Target: hydroxyacylglutathione hydrolase from Shewanella pealeana.

Target sequence: MLHITPLAAFNDNYIWVFQSQQNTGAESSGIYVVDPGDGQVVIDYLIQTGQALLGILITHHHHDHTGGIEQLIRRFGAQIAVYGPQSENIIGVNHPIVANGDISLTNAGLNAKVIQLPGHTLGHIAYLIEDVLFCGDTLFSAGCGRIFEGSAEQMYQSLSELGQLPDNTKVCCAHEYTIANLAFANRVEPNNAALIDYTKKAQALRAQNLPTLPSSIGQEKAINPFLRSDSEEICQSLSIQFQQPINNPLQSFSLLRQWKDNF

Starting binder: MKIDWEEVADQLREILAGDEDDYDRALKANSWWWDNVAGADDDRLRRDHDSDSPEFQRRYREIDAQYRRKVRLFEELKRQ

Predicted complex (target, then binder):
């Protein structure tokens, strides 16, 4: 079972730390970090906790996810395993990932399932380790990533694949966007009782400067409009907003993304 | 952001002329880029704007595009 910790970086990033909870024996005594855009945040955490850095996992090439790699390699040495998608051309990756499938994380005895998620960027990947999903900028709580390089069809298919994971899968995405995402979600599906209740919970957490993450696939399927594009209420909201009938879920998804981009 | 791409090319050539292997040269080129070209603008953007805002996203596309151009230039110069 994994122990996971979000480290705040920049205005709204999370660098996710994970390690095996069975860390007193032959299991790893150190940590992995996901998307360390700020290397100093990681260094400070390692000093404060006395933990060793075992490796780095990268979801895509954007600088707020990769910017700490050089500093971490310089501080801890080039033997640090840096995993990332080969097609994203990420400087510092020394364990390139070329396909979906299982990878073995060095020094930890952990397996990760790699899931390719084109949409936000073309080479974006997620890592699924036990019941924990590190999905970068593809799926957020109550939202999804902007489409920089891919297509709406690709992002729709990527999110649909994530929605098929078990409901108890923890969602460890890279940004604290939940409050802003909920504003849009409540605009498009205002009578969703689960969404109304989650909005109150998220507001209370953020009022105390506490994370809204991890979320779960089950929660996101109940409240996230980008996983609910076939909802009758969402389709009605879209039909009114765009003054046209909604004929299929991909059309719904595309219009949702368009609406939120301009919201 | 005004970038002197001839100066960038000259610096990348200097790094490629060094004794390091390809992995370390790529790291040096990347560190040079962020330390000397894009880092200040990137830091200011992240400090001054929420990253989900349209203004952040537009300016970030520009920073990312320039970075990708540097990566392509480095690979082109390496092949010469």
């Amino acid at each position: 079972m994994l122990h996971i910790t979000p480290l705040a970086a920049f205005n709204d990033n999370y660098i996710w730390v994970f390690q095996s909870q069975q860390n007193t024996g032959a299991e790893s005594s150190g940590i992995y970090v996901v998307d360390p855009g700020d290397g100093q945040v990681v260094i400070d955490y390692l000093i404060q906790t006395g933990q060793a850095l075992l490796g780095i996992l990268i979801t895509h090439h954007h600088h707020d996810h990769t910017g700490g790699i050089e500093q971490l390699i310089r501080r801890f040495g080039a033997q640090i395993a840096v995993y990332g998608p080969q097609s994203e051309n990420i400087i510092g990756v020394n364990h390139p990932i070329v396909a979906n499938g299982d990878i073995s994380l060095t020094n930890a005895g952990l397996n990760a399932k790699v899931i390719q998620l084109p949409g936000h960027t073309l080479g974006h990947i997620a890592y699924l380790i036990e019941d924990v999903l590190f999905c970068g900028d593809t799926l957020f709580s109550a939202g999804c990533g902007r489409i920089f390089e891919g297509s709406a069809e690709q992002m729709y298919q990527s999110l649909s694949e994530l929605g098929q994971l078990p409901d108890n899968t923890k969602v460890c995405c890279a940004h604290e966007y939940t409050i802003a995402n909920l504003a849009f979600a409540n605009r498009v599906e205002p009578n969703n009782a689960a969404l109304i209740d989650y909005t109150k919970k998220a507001q209370a957490l953020r009022a105390q400067n506490l994370p809204t993450l991890p979320s779960s696939i089950g929660q996101e399927k109940a409240i996230n409009p980008f996983l609910r594009s076939d909802s009758e209420e969402i389709c009605q909201s879209l039909s009114i907003q765009f003054q046209q009938p909604i004929n299929n879920p991909l059309q719904s998804f595309s219009l949702l993304r368009q609406w939120k981009d301009n919201f | 952001m005004k970038i002197d791409w001839e100066e960038v090319a000259d610096q990348l050539r200097e790094i490629l002329a060094g004794d390091e292997d390809d992995y370390d040269r790529a790291l040096k080129a990347n560190s040079w880029w962020w330390d000397n070209v894009a880092g200040a603008d990137d830091d200011r953007l992240r400090r001054d704007h929420d990253s989900d805002s349209p203004e952040f996203q537009r300016r970030y596309r520009e920073i990312d595009a320039q970075y990708r151009r540097k990566v392509r230039l480095f690979e082109e110069l390496k092949r010469q």

All structures and binding outcomes here are computed predictions, not measurements.

## Design 1: Ser31 and Trp34

Q: The binder's Ser31 grazes target Glu70 and Arg74, and Trp34 rests against target His63. Before I order threonine in place of Ser31 and serine in place of Trp34, do they hurt binding?

A: Yes, predicted binding suffers badly. No reliable bound arrangement emerges, possibly because serine cannot replace tryptophan's broad ring.

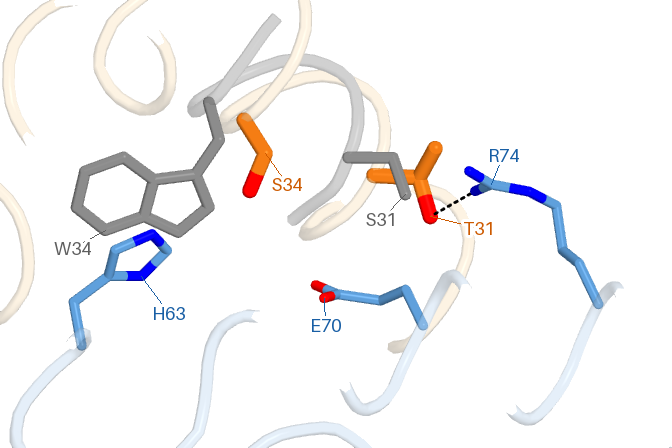
Thr31 and Ser34 near target His63, Glu70 and Arg74, with old side chains gray, new ones orange and target residues blue. These views use one predicted model apiece and draw its polar contacts as dashes; the discussion ignores those that don't recur across predictions.

## Design 2: Ser31 and Trp34

Q: What does arginine in place of Ser31 do, again with serine in place of Trp34?

A: The modelled interaction loosens greatly, again without a dependable pose. Suspicion falls on the shared tryptophan loss, though it is not tested alone.

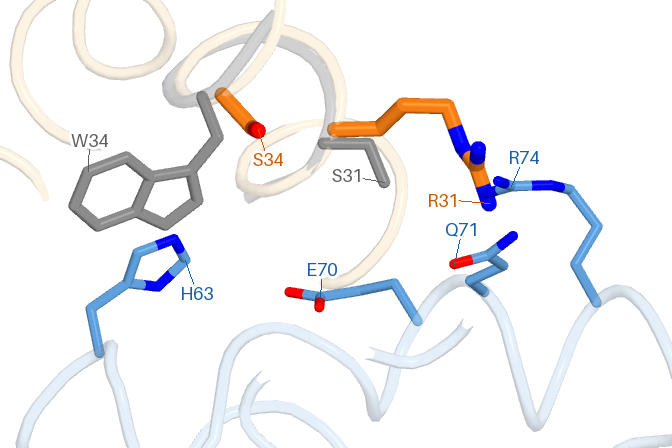
Arg31 and Ser34, laid onto the earlier pose, near target His63, Glu70 and Arg74.

## Design 3: Arg47 and Asp52

Q: Binder Arg47 skims target Asn11, while Asp52 forms salt bridges with target Arg146 and Lys260. How do lysine in place of Arg47 and threonine in place of Asp52 rate?

A: Harmful, the prediction says. The binder shifts, Lys47 finds no lasting partner, and Thr52 meets target Asp261. Removing a negative charge beside two positive residues probably contributes.

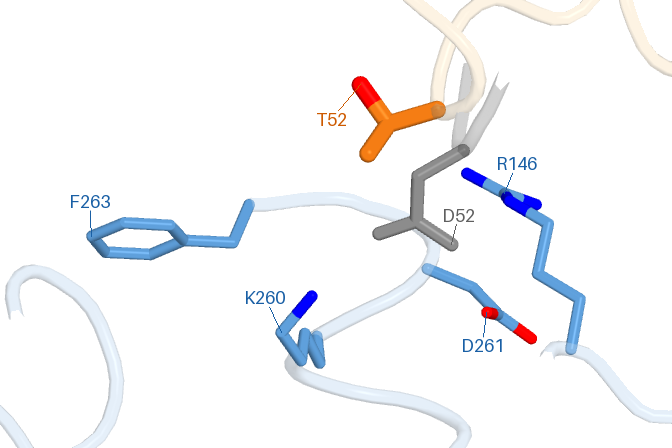
Threonine in place of Asp52 near target Arg146, Lys260 and Asp261, with the old binder laid onto the new pose.

## Design 4: Tyr60 and Lys70

Q: Binder Tyr60 lies against target His62 and hydrogen-bonds to the neighboring His63 backbone; binder Lys70 has no stable target contact. Do histidine in place of Tyr60 and phenylalanine in place of Lys70 hurt?

A: No, they help predicted binding, making this the best design so far. His60 gives up the hydrogen bond but touches target His62 and Phe148, where a smaller ring may fit better. Phe70 makes no steady contact, yet could contribute indirectly.

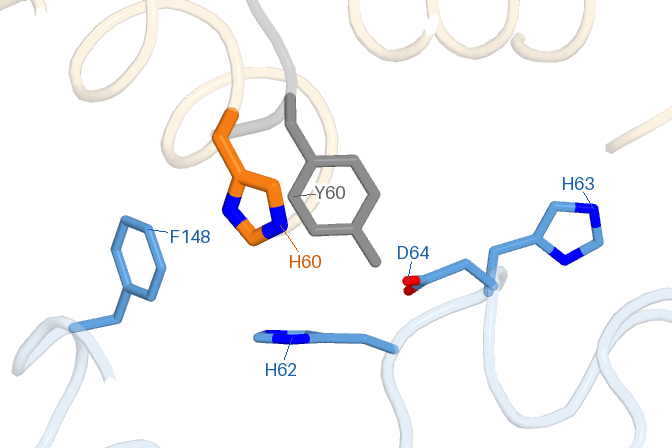
Histidine in place of Tyr60 near target His62, His63 and Phe148.

## Design 5: Ala26 and Asp42

Q: Binder Ala26 and Asp42 only brush target Ile91 and His63, respectively. What do glycine in place of Ala26 and tyrosine in place of Asp42 do?

A: They tighten the modelled interaction and join His60 and Phe70 in the best design so far. Gly26 remains peripheral. Tyr42 is the likelier contributor, its ring lying against target His63 and its hydroxyl reaching the target's Asp64 backbone.

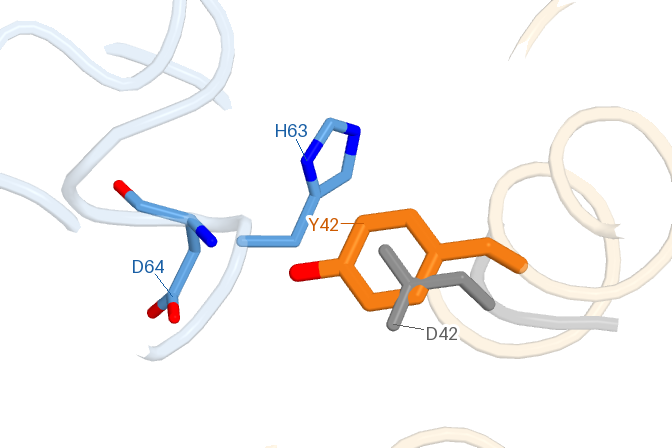
Tyrosine in place of Asp42 near target His63 and Asp64.

## Design 6: Tyr23 and Asn30

Q: Binder Tyr23 sits against target Gly92 and Asn94, hydrogen-bonding to the former's backbone; Asn30 contacts target Ile91. How do asparagine in place of Tyr23 and valine in place of Asn30 rate?

A: Expected to be harmful. Val30 keeps the Ile91 contact, but Asn23 hardly reaches Gly92, suggesting it is too short.

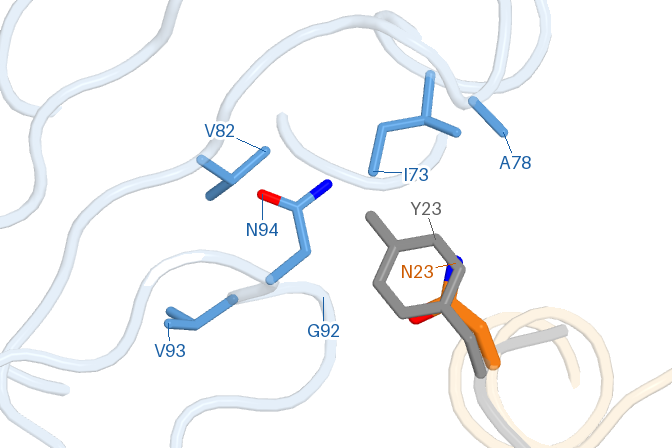
Asparagine in place of Tyr23 near target Gly92 and Asn94.

## Design 7: Arg46 and Pro54

Q: Binder Arg46 contacts target Phe10, Asn11, Asn13 and Asp64; Pro54 grazes target Arg146. Would leucine in place of Arg46 and tyrosine in place of Pro54 hurt?

A: No, the prediction is essentially neutral, and neither is kept. Leu46 loses the Asn13 hydrogen bond and Asp64 salt bridge but retains Phe10 packing and its backbone bond to Asn11. New contacts from binder Tyr42 to target Asp64 may compensate. Tyr54 has no consistent partner.

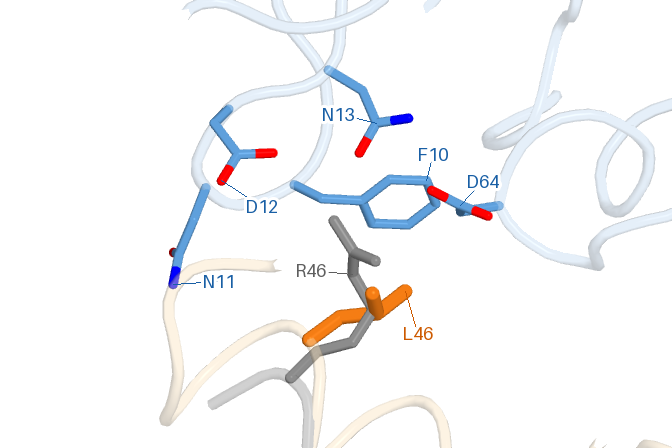
Leucine in place of Arg46 near target Phe10, Asn11, Asn13 and Asp64.

## Design 8: Tyr23 and Trp34

Q: What happens with valine in place of Tyr23, which meets target Gly92 and Asn94, and histidine in place of Trp34, which meets target His63?

A: The predicted interaction loosens sharply. Val23 loses contact, and binder Tyr42 loses its hydrogen bond. His34 still touches His63, so the missing tyrosine, the smaller ring or both may be responsible.

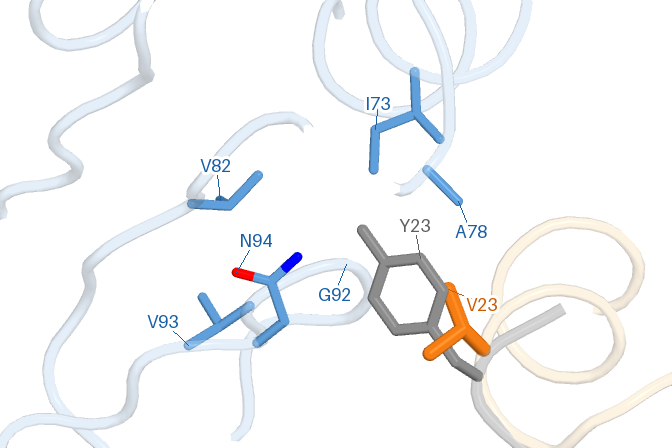
Valine in place of Tyr23 near target Gly92 and Asn94.

## Design 9: Trp34 and Tyr42

Q: Both binder rings lean on target His63. How do threonine in place of Trp34 and arginine in place of Tyr42 rate?

A: Harmful, by prediction. Thr34 disengages, while Arg42 contacts and hydrogen-bonds to His63 but misses the target's Asp64 backbone. Hydrogen bonds gained here and elsewhere apparently cannot replace the aromatic packing.

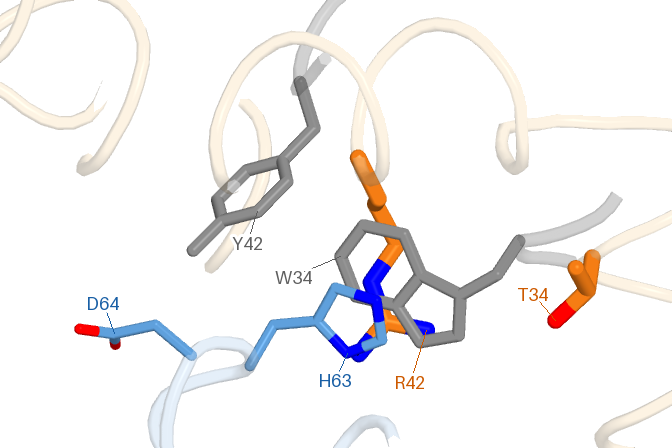
Thr34 and Arg42 substitutions near target His63 and Asp64.

## Design 10: Tyr23 and Lys28

Q: Binder Tyr23 covers target Gly92 and Asn94; Lys28 skims target Glu70. Before I order glutamate in place of Tyr23 and phenylalanine in place of Lys28, do they hurt?

A: Yes, predicted binding suffers. Glu23 only brushes target Ile73, Ala78 and Asn94, and Phe28 scarcely reaches target Glu70 and Arg74. Neither seems to make up for tyrosine's packing and hydrogen bond.

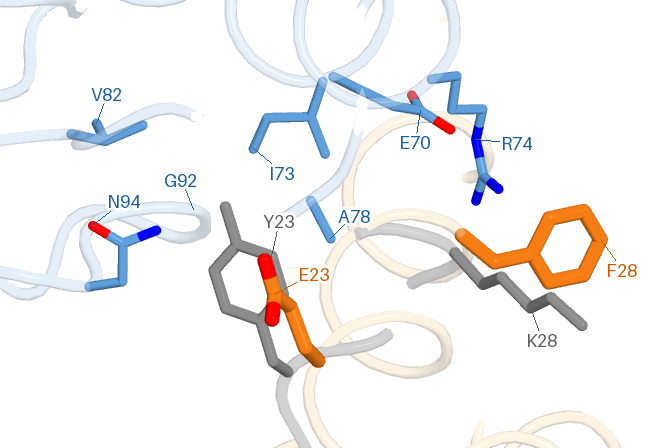
Glu23 and Phe28 substitutions near target Glu70, Ile73, Arg74 and Asn94.

## Design 11: Tyr23 and His60

Q: What follows from arginine in place of Tyr23, beside target Gly92 and Asn94, and glutamine in place of His60, which contacts target His62?

A: The computed interaction loosens. Arg23 hydrogen-bonds to the target's Ala78 and Gly92 backbones and still touches Asn94, while Gln60 trades His62 for target Phe148. These contacts do not clearly explain the decline.

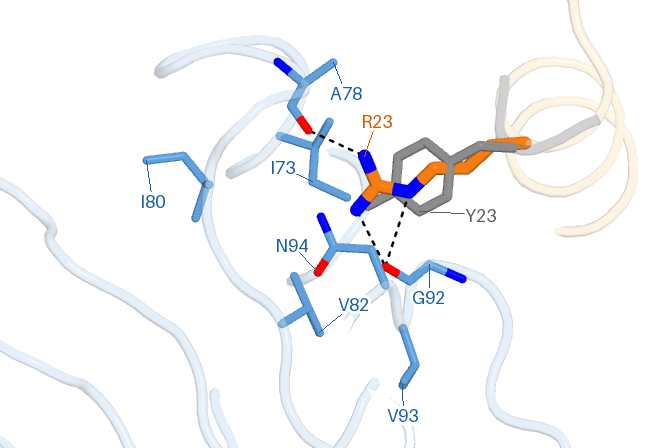
Arginine in place of Tyr23 near target Ala78, Gly92 and Asn94.

## Design 12: Leu27 and Ser53

Q: Binder Leu27 nestles against target Glu70 and Ile73; Ser53 grazes target Arg146. How do asparagine in place of Leu27 and tyrosine in place of Ser53 rate?

A: Neutral in the model, and neither is retained. Asn27 keeps only Glu70, while Tyr53 meets Arg146 and hydrogen-bonds to target Asp261. Binder Tyr42 loses its hydrogen bond. Gains and losses plausibly cancel.

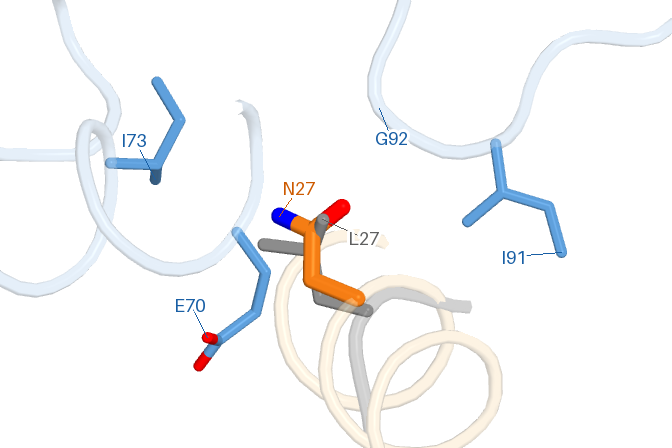
Asparagine in place of Leu27 near target Glu70 and Ile73.

## Design 13: Tyr42 and Val71

Q: Binder Tyr42 engages target His63 and Asp64; Val71 lightly touches target Asn89 and Ile91. Do serine in place of Tyr42 and phenylalanine in place of Val71 hurt?

A: Yes, predicted binding suffers greatly. Phe71 settles against Asn89 and Ile91, but little Ser42 loses both partners, which probably outweighs that gain.

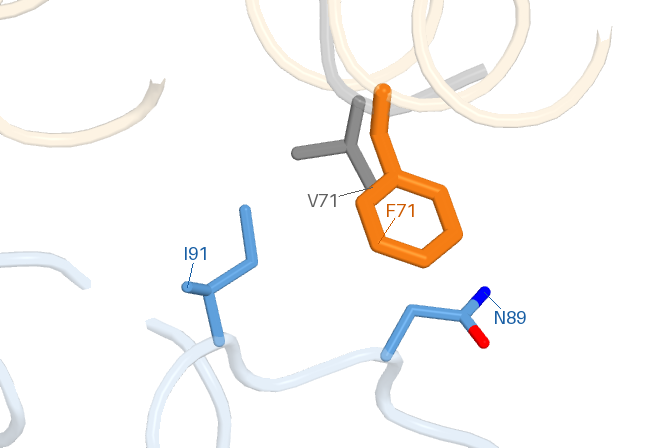
Phenylalanine in place of Val71 near target Asn89 and Ile91.

## Design 14: Trp34 and Tyr42

Q: What do leucine in place of Trp34 and asparagine in place of Tyr42 do, given that both rings contact target His63?

A: They loosen the modelled interaction severely. Leu34 merely brushes target Gly67 and Glu70; Asn42 touches His63 without bonding to target Asp64. This patch appears to prefer large rings.

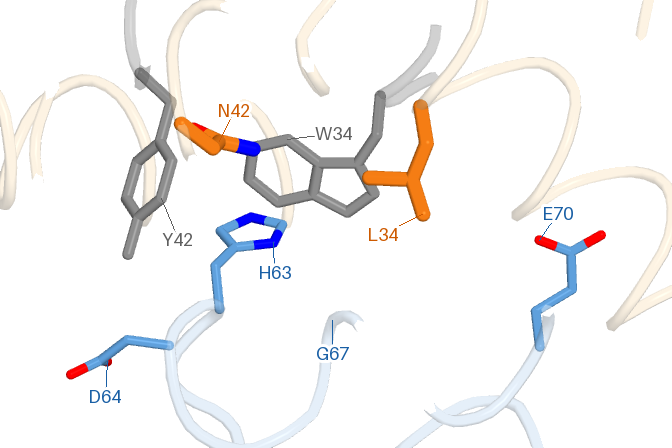
Leu34 and Asn42 substitutions near target His63, Asp64, Gly67 and Glu70.

## What the target wants

Design 5 is the best overall, predicted to bind far better than the start. It carries Gly26, Tyr42, His60 and Phe70.

Final sequence: MKIDWEEVADQLREILAGDEDDYDRGLKANSWWWDNVAGADYDRLRRDHDSDSPEFQRRHREIDAQYRRFVRLFEELKRQ

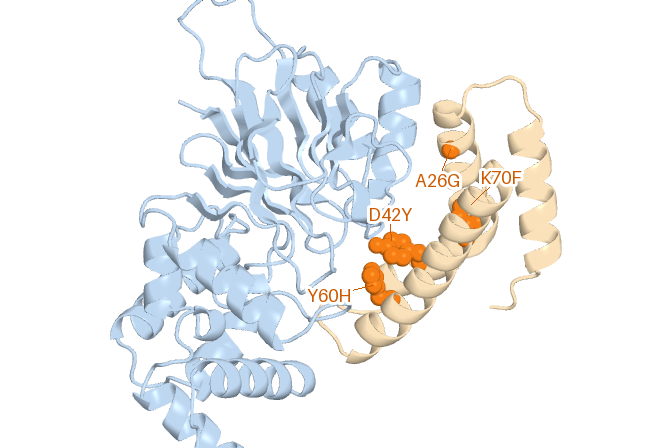
The final complex, with the target pale blue, the binder pale orange and substituted side chains as orange spheres.

The predictions favor large aromatics at three binder positions: Trp34 and Tyr42 against target His63, and Tyr23 against target Gly92 and Asn94. Both tyrosines combine ring packing with a hydrogen bond to the target's backbone. The models also favor compact His60 beside target His62 and acidic Asp52 near target Arg146, while binder positions 27 and 46 appear more tolerant.

They disfavor smaller or charged replacements at positions 23, 34 and 42, even when contacts are added elsewhere. Because substitutions come in pairs, each single-position preference remains an inference.